User: How does a nanobody grip a surface where greasy side chains lie among acids and amides that are already comfortable in water? The target is IscA, an iron-binding protein of Fe-S cluster assembly, from Marinococcus.

Target: MEITNGAKAVLEPLMEENNMDHLRVAVEEMEDSSQIGLVLQDPQENDQVVEANGIKVAVDNRVTDLMQDVTLDTQENDDGETQLVMAGLPEAE

Starting nanobody: QVQLVESGGGLVQAGDSLTLSCAASGRTLSTYAMGWFRQHPGKEREFVASIRGGGGSTYYADSVKGRFTISRDDVKNMVYLQMNSLKPEDTAVYYCAANPLNSPPNLPYNYQYWGQGTQVTVSS

Predicted structure:
């Protein structure tokens, strides 16, 4: 898992404002799919904690292999605002 | 400091429509995922609807699909929930929530900022 300098610049102020020292990659199961999300949360039991670009990330153990090749990056939305993205995430788990 | 304030709740009759508003202050939330949750008496909070920042993708709980519509006005820093064809089972406290990391999941623990709620009561 990688984190670009652009993503770090968005993430660090949010983590400081919320007094959080971890990001979390959470898995939410839907009736016909699983959703992977990035949230400000403390590590949960059985998470794999990794560090990328000086940022600690707790990864739900159901998706640790999937997240190995994912990059947290930034892109501009249609309004020109900087938005976080998870690049390299497959369509289905 | 992000603050979310819900408004527009009240007492209505079954079959009525109602629009809830969520006013955000302290920061522009245009790139945040925003959600509506509700809590029935004696129950845990449940997902109602969510909307992604930057692209406006929307998601709904099955129990409200086709009746409720989430929308946002990023210029006014507002999020709305249009509730049509209200039923007594829609009676709950409704909460606005935000995730600054733009994930619009249907679980409360994925949202970092919460309003204090607005009561909606639907009588038969």
């Amino acid at each position: 898992m990688e984190i670009t300098n652009g993503a770090k610049a968005v993430l660090e102020p949010l983590m400081e404002e919320n007094n959080m020292d971890h990001l979390r990659v959470a898995v939410e199961e839907m009736e016909d799919s699983s959703q992977i999300g990035l949230v400000l949360q403390d590590p949960q039991e059985n998470d794999q904690v990794v560090e990328a670009n000086g940022i600690k990330v707790a990864v739900d153990n159901r998706v640790t292999d999937l997240m190995q090749d994912v990059t947290l990056d930034t892109q501009e939305n249609d309004d020109g605002e900087t938005q976080l993205v998870m690049a390299g995430l497959p369509e289905a788990e | 400091q992000v603050q979310l304030v819900e408004s527009g709740g009240g007492l209505v009759q079954a079959g009525d429509s109602l629009t809830l508003s969520c006013a955000a202050s302290g920061r522009t939330l245009s790139t945040y995922a925003m959600g509506w949750f509700r809590q029935h008496p004696g129950k845990e909070r449940e997902f109602v609807a969510s909307i992604r920042g930057g692209g406006g993708s929307t998601y709904y709980a099955d129990s409200v699909k086709g009746r409720f519509t989430i929308s946002r006005d990023d210029v006014k820093n507002m999020v709305y929930l249009q509730m049509n064809s209200l039923k007594p089972e829609d009676t709950a406290v409704y909460y606005c929530a935000a995730n600054p990391l733009n994930s619009p999941p249907n679980l409360p623990y994925n949202y970092q900022y919460w309003g204090q709620g607005t009561q909606v009561t639907v009588s038969s």

Expert: It has to bury the greasy parts while finding partners for the polar groups it covers. All structures and binding effects discussed here are computed, not measured. Numbering is sequential along each chain, not an antibody scheme.

The starting nanobody lays its CDR3 along the target's strand around Leu38 and Val39, next to a helix carrying Leu14, Glu17 and Asn18. Each mutant is compared with the reference, the best design so far.

User: What does R27I do in CDR1?

Expert: It is predicted to be deleterious. The binder's Arg27 forms a salt bridge with Glu17 on the target's helix, which isoleucine cannot do, and the mutant has no reliable docked structure. The lost charge pairing is a plausible cause.

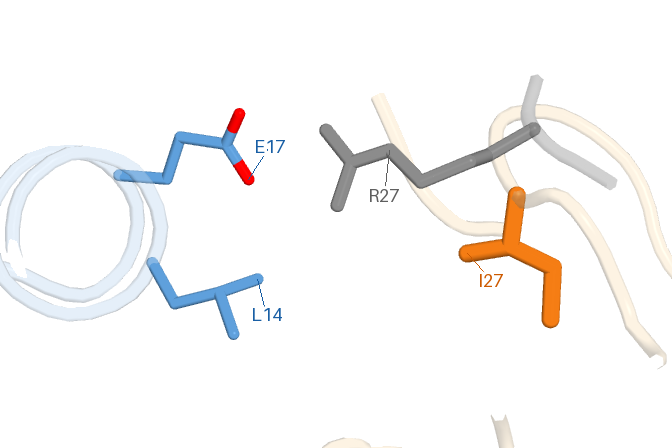
R27I, laid onto the reference pose near the target's Leu14 and Glu17, with the old side chain gray, the new one orange and target residues blue. Dashes in these pictures mark polar contacts in a single prediction; some don't hold up in repeat predictions, and the text doesn't count them.

User: And S103G, in CDR3?

Expert: This is expected to help, and it becomes the reference. Ser103 rests against the target's Gly37 and hydrogen-bonds to the backbone of Leu38. Glycine bonds to Leu38 backbone to backbone, while the binder's Pro104 gains packing on the target's Ala26, Gln35 and Ile36. Removing the side chain probably lets the loop settle closer to the strand.

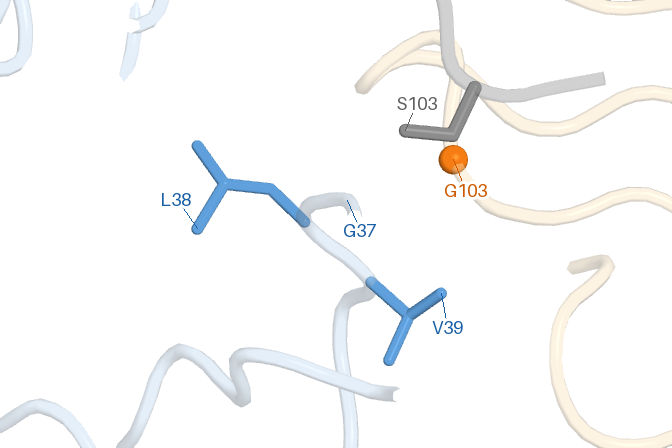
S103G with the target's Gly37, Leu38 and Val39.

User: What about L101F, in the same loop?

Expert: By the model, this mutant is less likely to bind, so the reference stays. Leu101 packs against the target's Leu38, Val39 and Leu40. Phenylalanine reaches further into the hydrophobic patch, adding Leu11, Leu23 and Leu84 but giving up Leu40. The chemistry looks suitable, and the contacts do not clearly explain the setback.

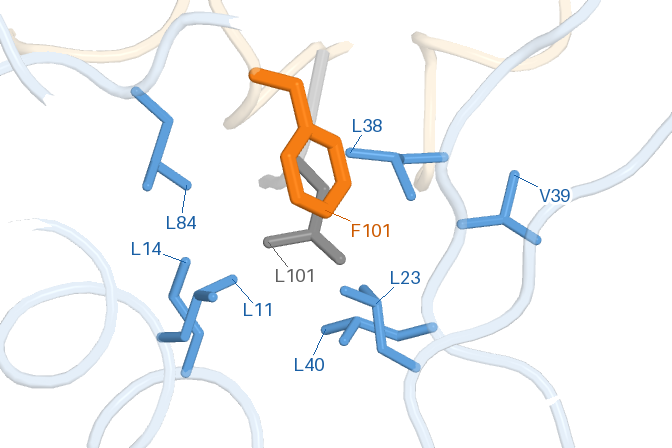
L101F among the target's Leu11, Leu14, Leu23, Leu38, Val39, Leu40 and Leu84.

User: How does Y109R fare, further along CDR3?

Expert: It is predicted to be beneficial and is carried forward. Like tyrosine, arginine packs on the target's Gln41 and hydrogen-bonds to it through the backbone. Elsewhere, the binder's Tyr113 gains packing on the target's Asn18. A positive charge may suit this acidic target overall, although it sits close to the target's Arg24, so the reason is uncertain.

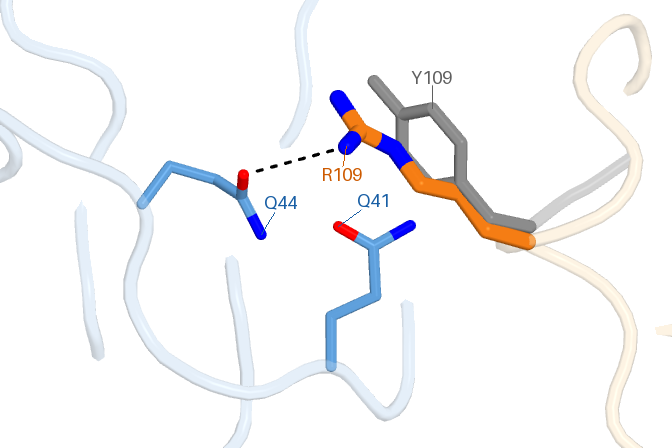
Y109R beside the target's Gln41 and Gln44.

User: What happens with S30T/R109L?

Expert: The pair is expected to hurt, and neither is kept. In CDR1, Thr30 preserves serine's hydrogen bond to the target's Glu81, and the binder's Thr28 gains packing there. Leu109, however, only grazes the target's Leu40 and Gln41, without the backbone bond. The binder's Leu101 and Tyr113 also lose packing on Leu11 and Asn18, respectively. The weaker hold on Gln41 may matter, but neither mutation is tested alone.

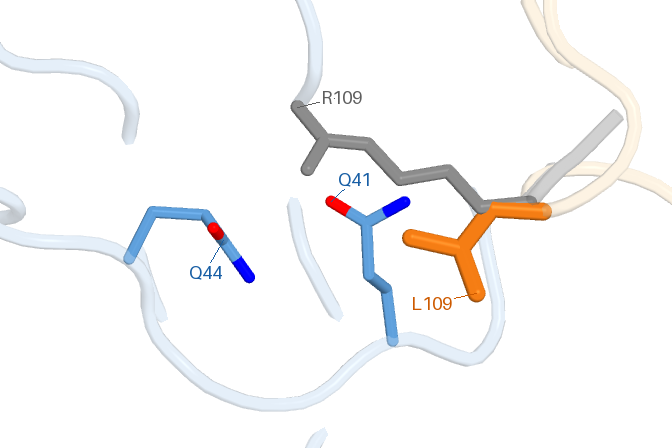
R109L beside the target's Gln41 and Gln44.

User: And L101F/Q112N, both in CDR3?

Expert: Together they are predicted to stabilize the complex, giving a new reference. Phe101 keeps leucine's current contacts with the target's Leu11, Leu38, Val39 and Leu40, and adds Leu14 and Leu84. The shorter Asn112 no longer packs on the target's Asn18, but retains its packing and hydrogen bond at Leu40. The binder's Pro104 gains contact with Val27, though hydrogen bonds to the target's Gln35 and Glu28 disappear.

Unlike in the earlier L101F mutant, the ring now holds Leu40 too. Its benefit seems to depend on context, and Asn112, Arg109 or both could supply that context.

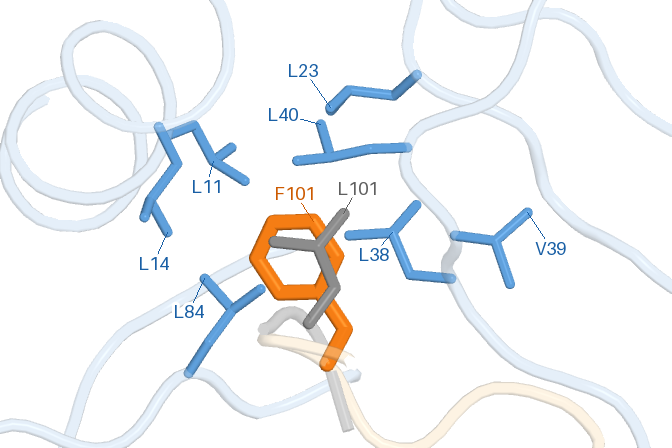
L101F with the target's Leu11, Leu14, Leu23, Leu38, Val39, Leu40 and Leu84.

User: What does G103R do?

Expert: It is predicted to be severely damaging and is dropped. Gly103 bonds to the backbone of the target's Leu38, whereas with arginine the model cannot place the nanobody with confidence. There is probably no room for a long side chain so close to the strand.

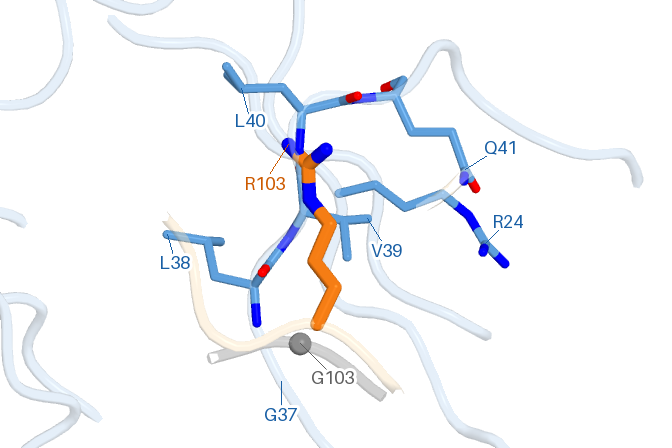
G103R, laid onto the reference pose, with the target's Arg24 and Gly37 through Gln41.

User: How about S30N/N110V?

Expert: This mutant is far less likely to bind, by the model, and the reference stands. Asn30 still hydrogen-bonds to the target's Glu81. In CDR3, Val110 keeps asparagine's packing on the target's Val39 but cannot replace its hydrogen bond to Gln41. The binder's backbone bonds from Gly103 to Leu38 and Arg109 to Gln41 also go, as does Tyr59's packing on Gln35. Asn110 may help align the loop, though the change at 30 could contribute.

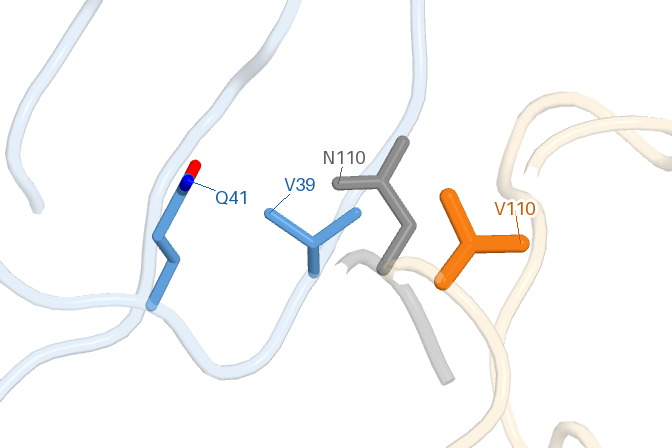
N110V beside the target's Val39 and Gln41.

User: What is the prediction for Y32G/F101N?

Expert: It is expected to hurt badly, so it is not adopted. Tyr32 in CDR1 only brushes the target's Leu14, while Phe101 sits in the leucine-rich patch. The mutant yields no trustworthy pose. A small polar amide is a poor match for those leucines, but removing the tyrosine ring may also unsettle the binder's loops.

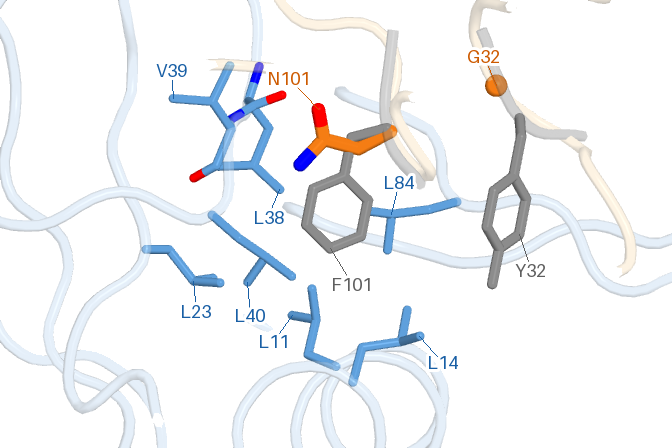
F101N and Y32G, laid onto the reference pose, with the target's Leu11, Leu14, Leu23, Leu38, Val39, Leu40 and Leu84.

User: And G54I/F101W?

Expert: The model predicts a strongly deleterious effect, leaving the reference unchanged. In CDR2, position 54 hardly meets the target's Gln83 as either residue. Trp101 keeps phenylalanine's contacts and adds the target's Leu23, and the binder's Arg52 regains a hydrogen bond to Gln35. Yet Gly103 loses its backbone bond to Leu38. The larger ring may lift the loop off the strand, or isoleucine may strain CDR2.

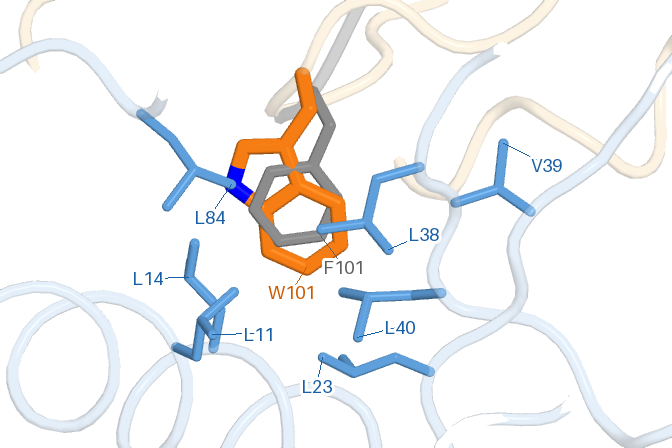
F101W among the target's Leu11, Leu14, Leu23, Leu38, Val39, Leu40 and Leu84.

User: What about Y59Q/P100W?

Expert: These are predicted to destabilize the complex greatly and are discarded. Tyr59 in CDR2 packs on the target's Met30 and Gln35 and hydrogen-bonds to the latter, while Pro100 in CDR3 rests on Leu40. No dependable binding arrangement emerges for the mutant. Losing either the aromatic surface or proline's constraint on the loop could be responsible.

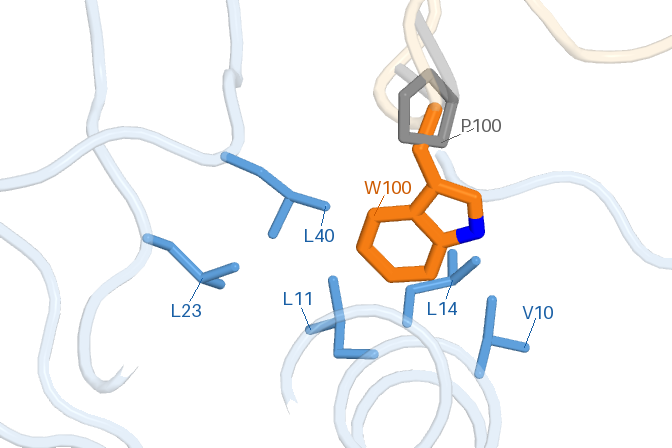
P100W, laid onto the reference pose, with the target's Val10, Leu11, Leu14, Leu23 and Leu40.

User: How does Y32D/Y113S compare?

Expert: It is predicted to be highly damaging, and the reference holds. Tyr113, at the end of CDR3, hydrogen-bonds to the target's Glu17 and Asn18 and packs on Glu17. Neither Ser113 nor Asp32 keeps a consistent target contact. The binder also loses Arg27's salt bridge, Gly103's backbone bond and Pro104's packing on Val27. Serine is probably too short to reach the helix, and aspartate may be unwelcome on an acidic target.

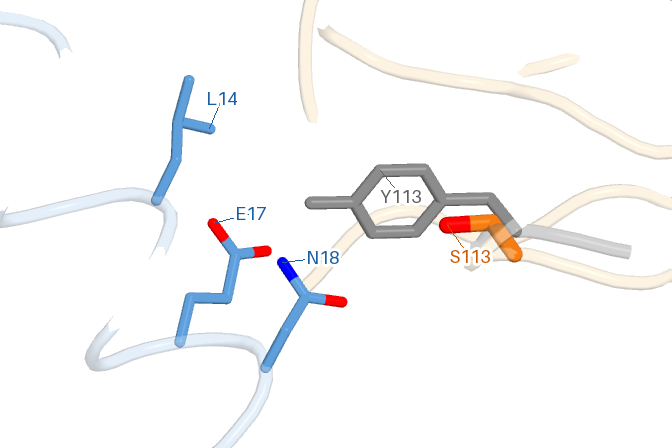
Y113S with the target's Leu14, Glu17 and Asn18.

User: What does Y32L do alone?

Expert: It is expected to hurt considerably and is not retained. Leucine loses tyrosine's light touch on the target's Leu14. Hydrogen bonds appear to the target's Glu17, Gln35 and Glu28, but the binder's Gly103 lets go of Leu38, and Pro104 of Val27. Since Tyr32 has so little direct contact, it may instead support the shape of CDR3, which would fit the glycine and aspartate mutants too.

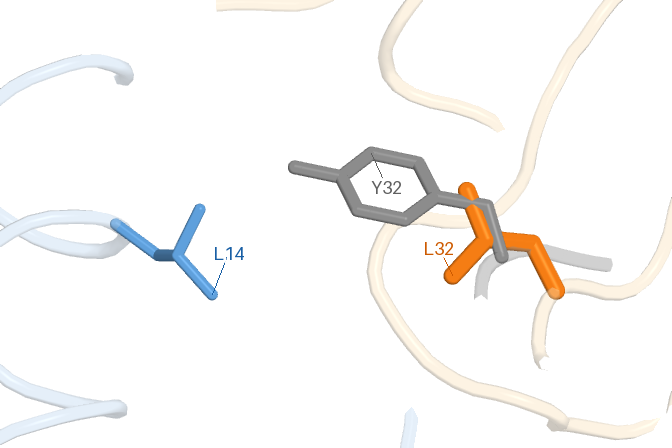
Y32L near the target's Leu14.

User: And G103T?

Expert: Binding is much less likely, by the model, so glycine stays. Threonine still hydrogen-bonds to the backbone of the target's Leu38 and packs on Val39, but the backbone-to-backbone pairing is gone. The binder's Pro104 comes off Ala26 and Val27, and Tyr59 off Met30. As with serine, a side chain here seems to cost the neighbouring proline its close fit.

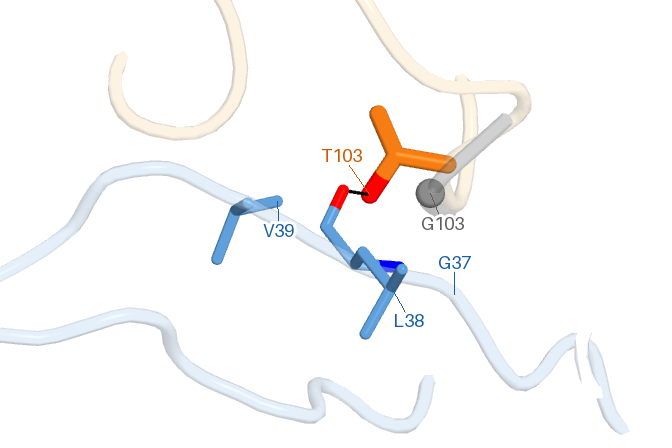
G103T with the target's Gly37, Leu38 and Val39.

User: What happens with P100M?

Expert: It is predicted to be very deleterious and is set aside. Proline packs on the target's Leu40, and with methionine the docking becomes uncertain. Greasiness is apparently not enough. Proline's compact, rigid ring may position Phe101, which would also fit the mutant containing Trp100.

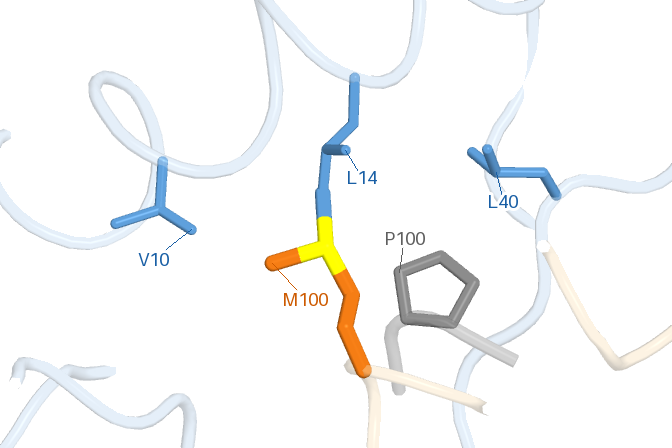
P100M, laid onto the reference pose, with the target's Val10, Leu14 and Leu40.

User: How about S30N/N102I?

Expert: The pair is predicted to destabilize the complex markedly, and neither carries forward. Here Asn30 packs on the target's Glu81 without serine's hydrogen bond. In CDR3, Asn102 only skims the target's Gly37 and Leu38, whereas Ile102 gains a backbone-to-backbone bond with Leu38. These contacts do not account for so large a loss. Both mutants with Asn30 fare poorly, but it is never tested alone.

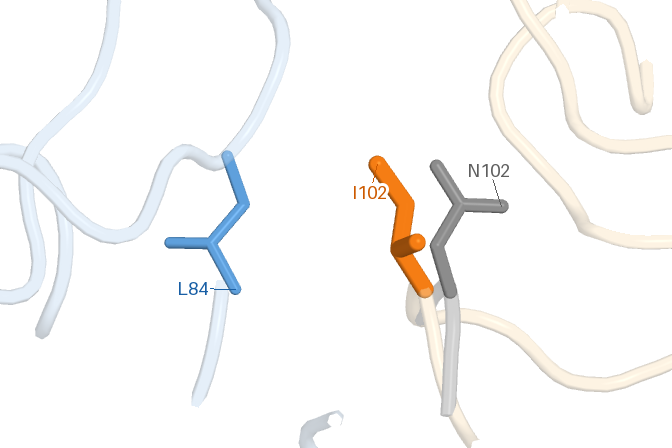
N102I near the target's Leu84.

User: And G103I?

Expert: This is expected to hurt greatly, so the reference remains. Isoleucine packs on the target's Gly37 but forfeits the backbone bond to Leu38, and packing on the target's Glu28 shifts from the binder's Leu107 to Asn106. Serine, arginine, threonine and isoleucine all trail glycine, which suggests that space is the limit.

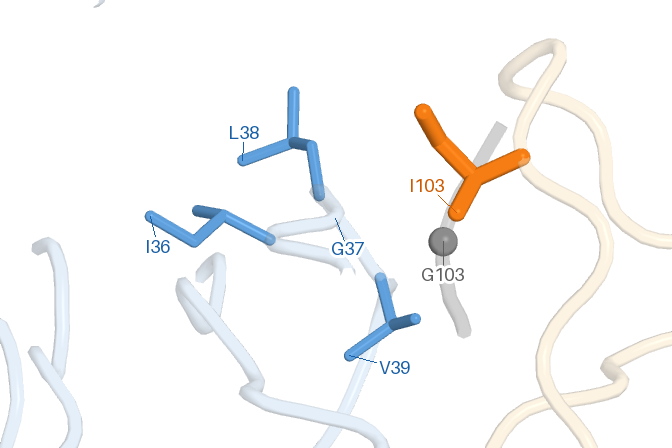
G103I with the target's Ile36, Gly37, Leu38 and Val39.

User: Which design is best overall?

Expert: The one carrying L101F/S103G/Y109R/Q112N. It is predicted to be far more likely to bind than the start, with a confidently modelled interface.

Final nanobody: QVQLVESGGGLVQAGDSLTLSCAASGRTLSTYAMGWFRQHPGKEREFVASIRGGGGSTYYADSVKGRFTISRDDVKNMVYLQMNSLKPEDTAVYYCAANPFNGPPNLPRNYNYWGQGTQVTVSS

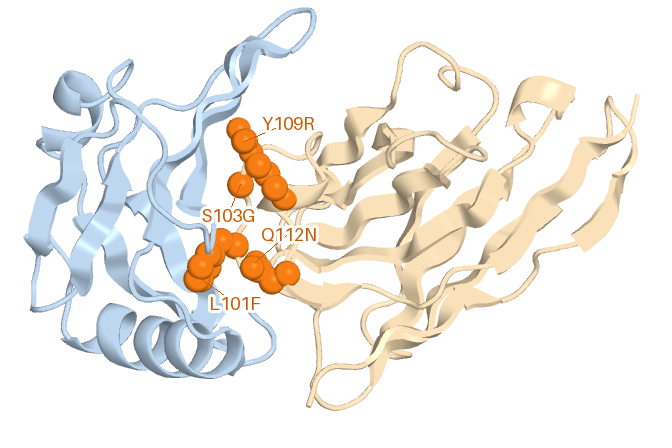
The whole final complex, with the target pale blue, the binder pale orange and the side chains that differ from the start as orange spheres.

User: So what does this target want from a binder?

Expert: The predictions favor a CDR3 lying tight against the target's strand. Glycine at binder position 103 pairs with the backbone of Leu38, and Pro104 packs around Ala26 and Val27. Next to a rigid Pro100, position 101 needs a hydrophobic side chain for the patch formed by the target's Leu11, Leu14, Leu38, Val39, Leu40 and Leu84. Phenylalanine is favored there only in the design that also has Arg109 and Asn112.

Around that core, they favor polar partners. The binder's Arg27 and Tyr113 hold the helix at Glu17 and Asn18, Ser30 bonds to Glu81, and Asn112 bonds to the backbone of Leu40. Arg109 and Asn110 engage Gln41, and in the final model Arg109 also forms a salt bridge with the target's Glu28. Tyr59 covers the target's Met30 and Gln35.

The predictions argue against any side chain at 103, against replacing Pro100 or Tyr32, and against trading polar anchors for greasy residues. Asparagine and tryptophan at 101 also look unfavorable, though each appears only with another mutation. Extra contacts seem to be worth little when the loop loses its backbone pairing with the strand.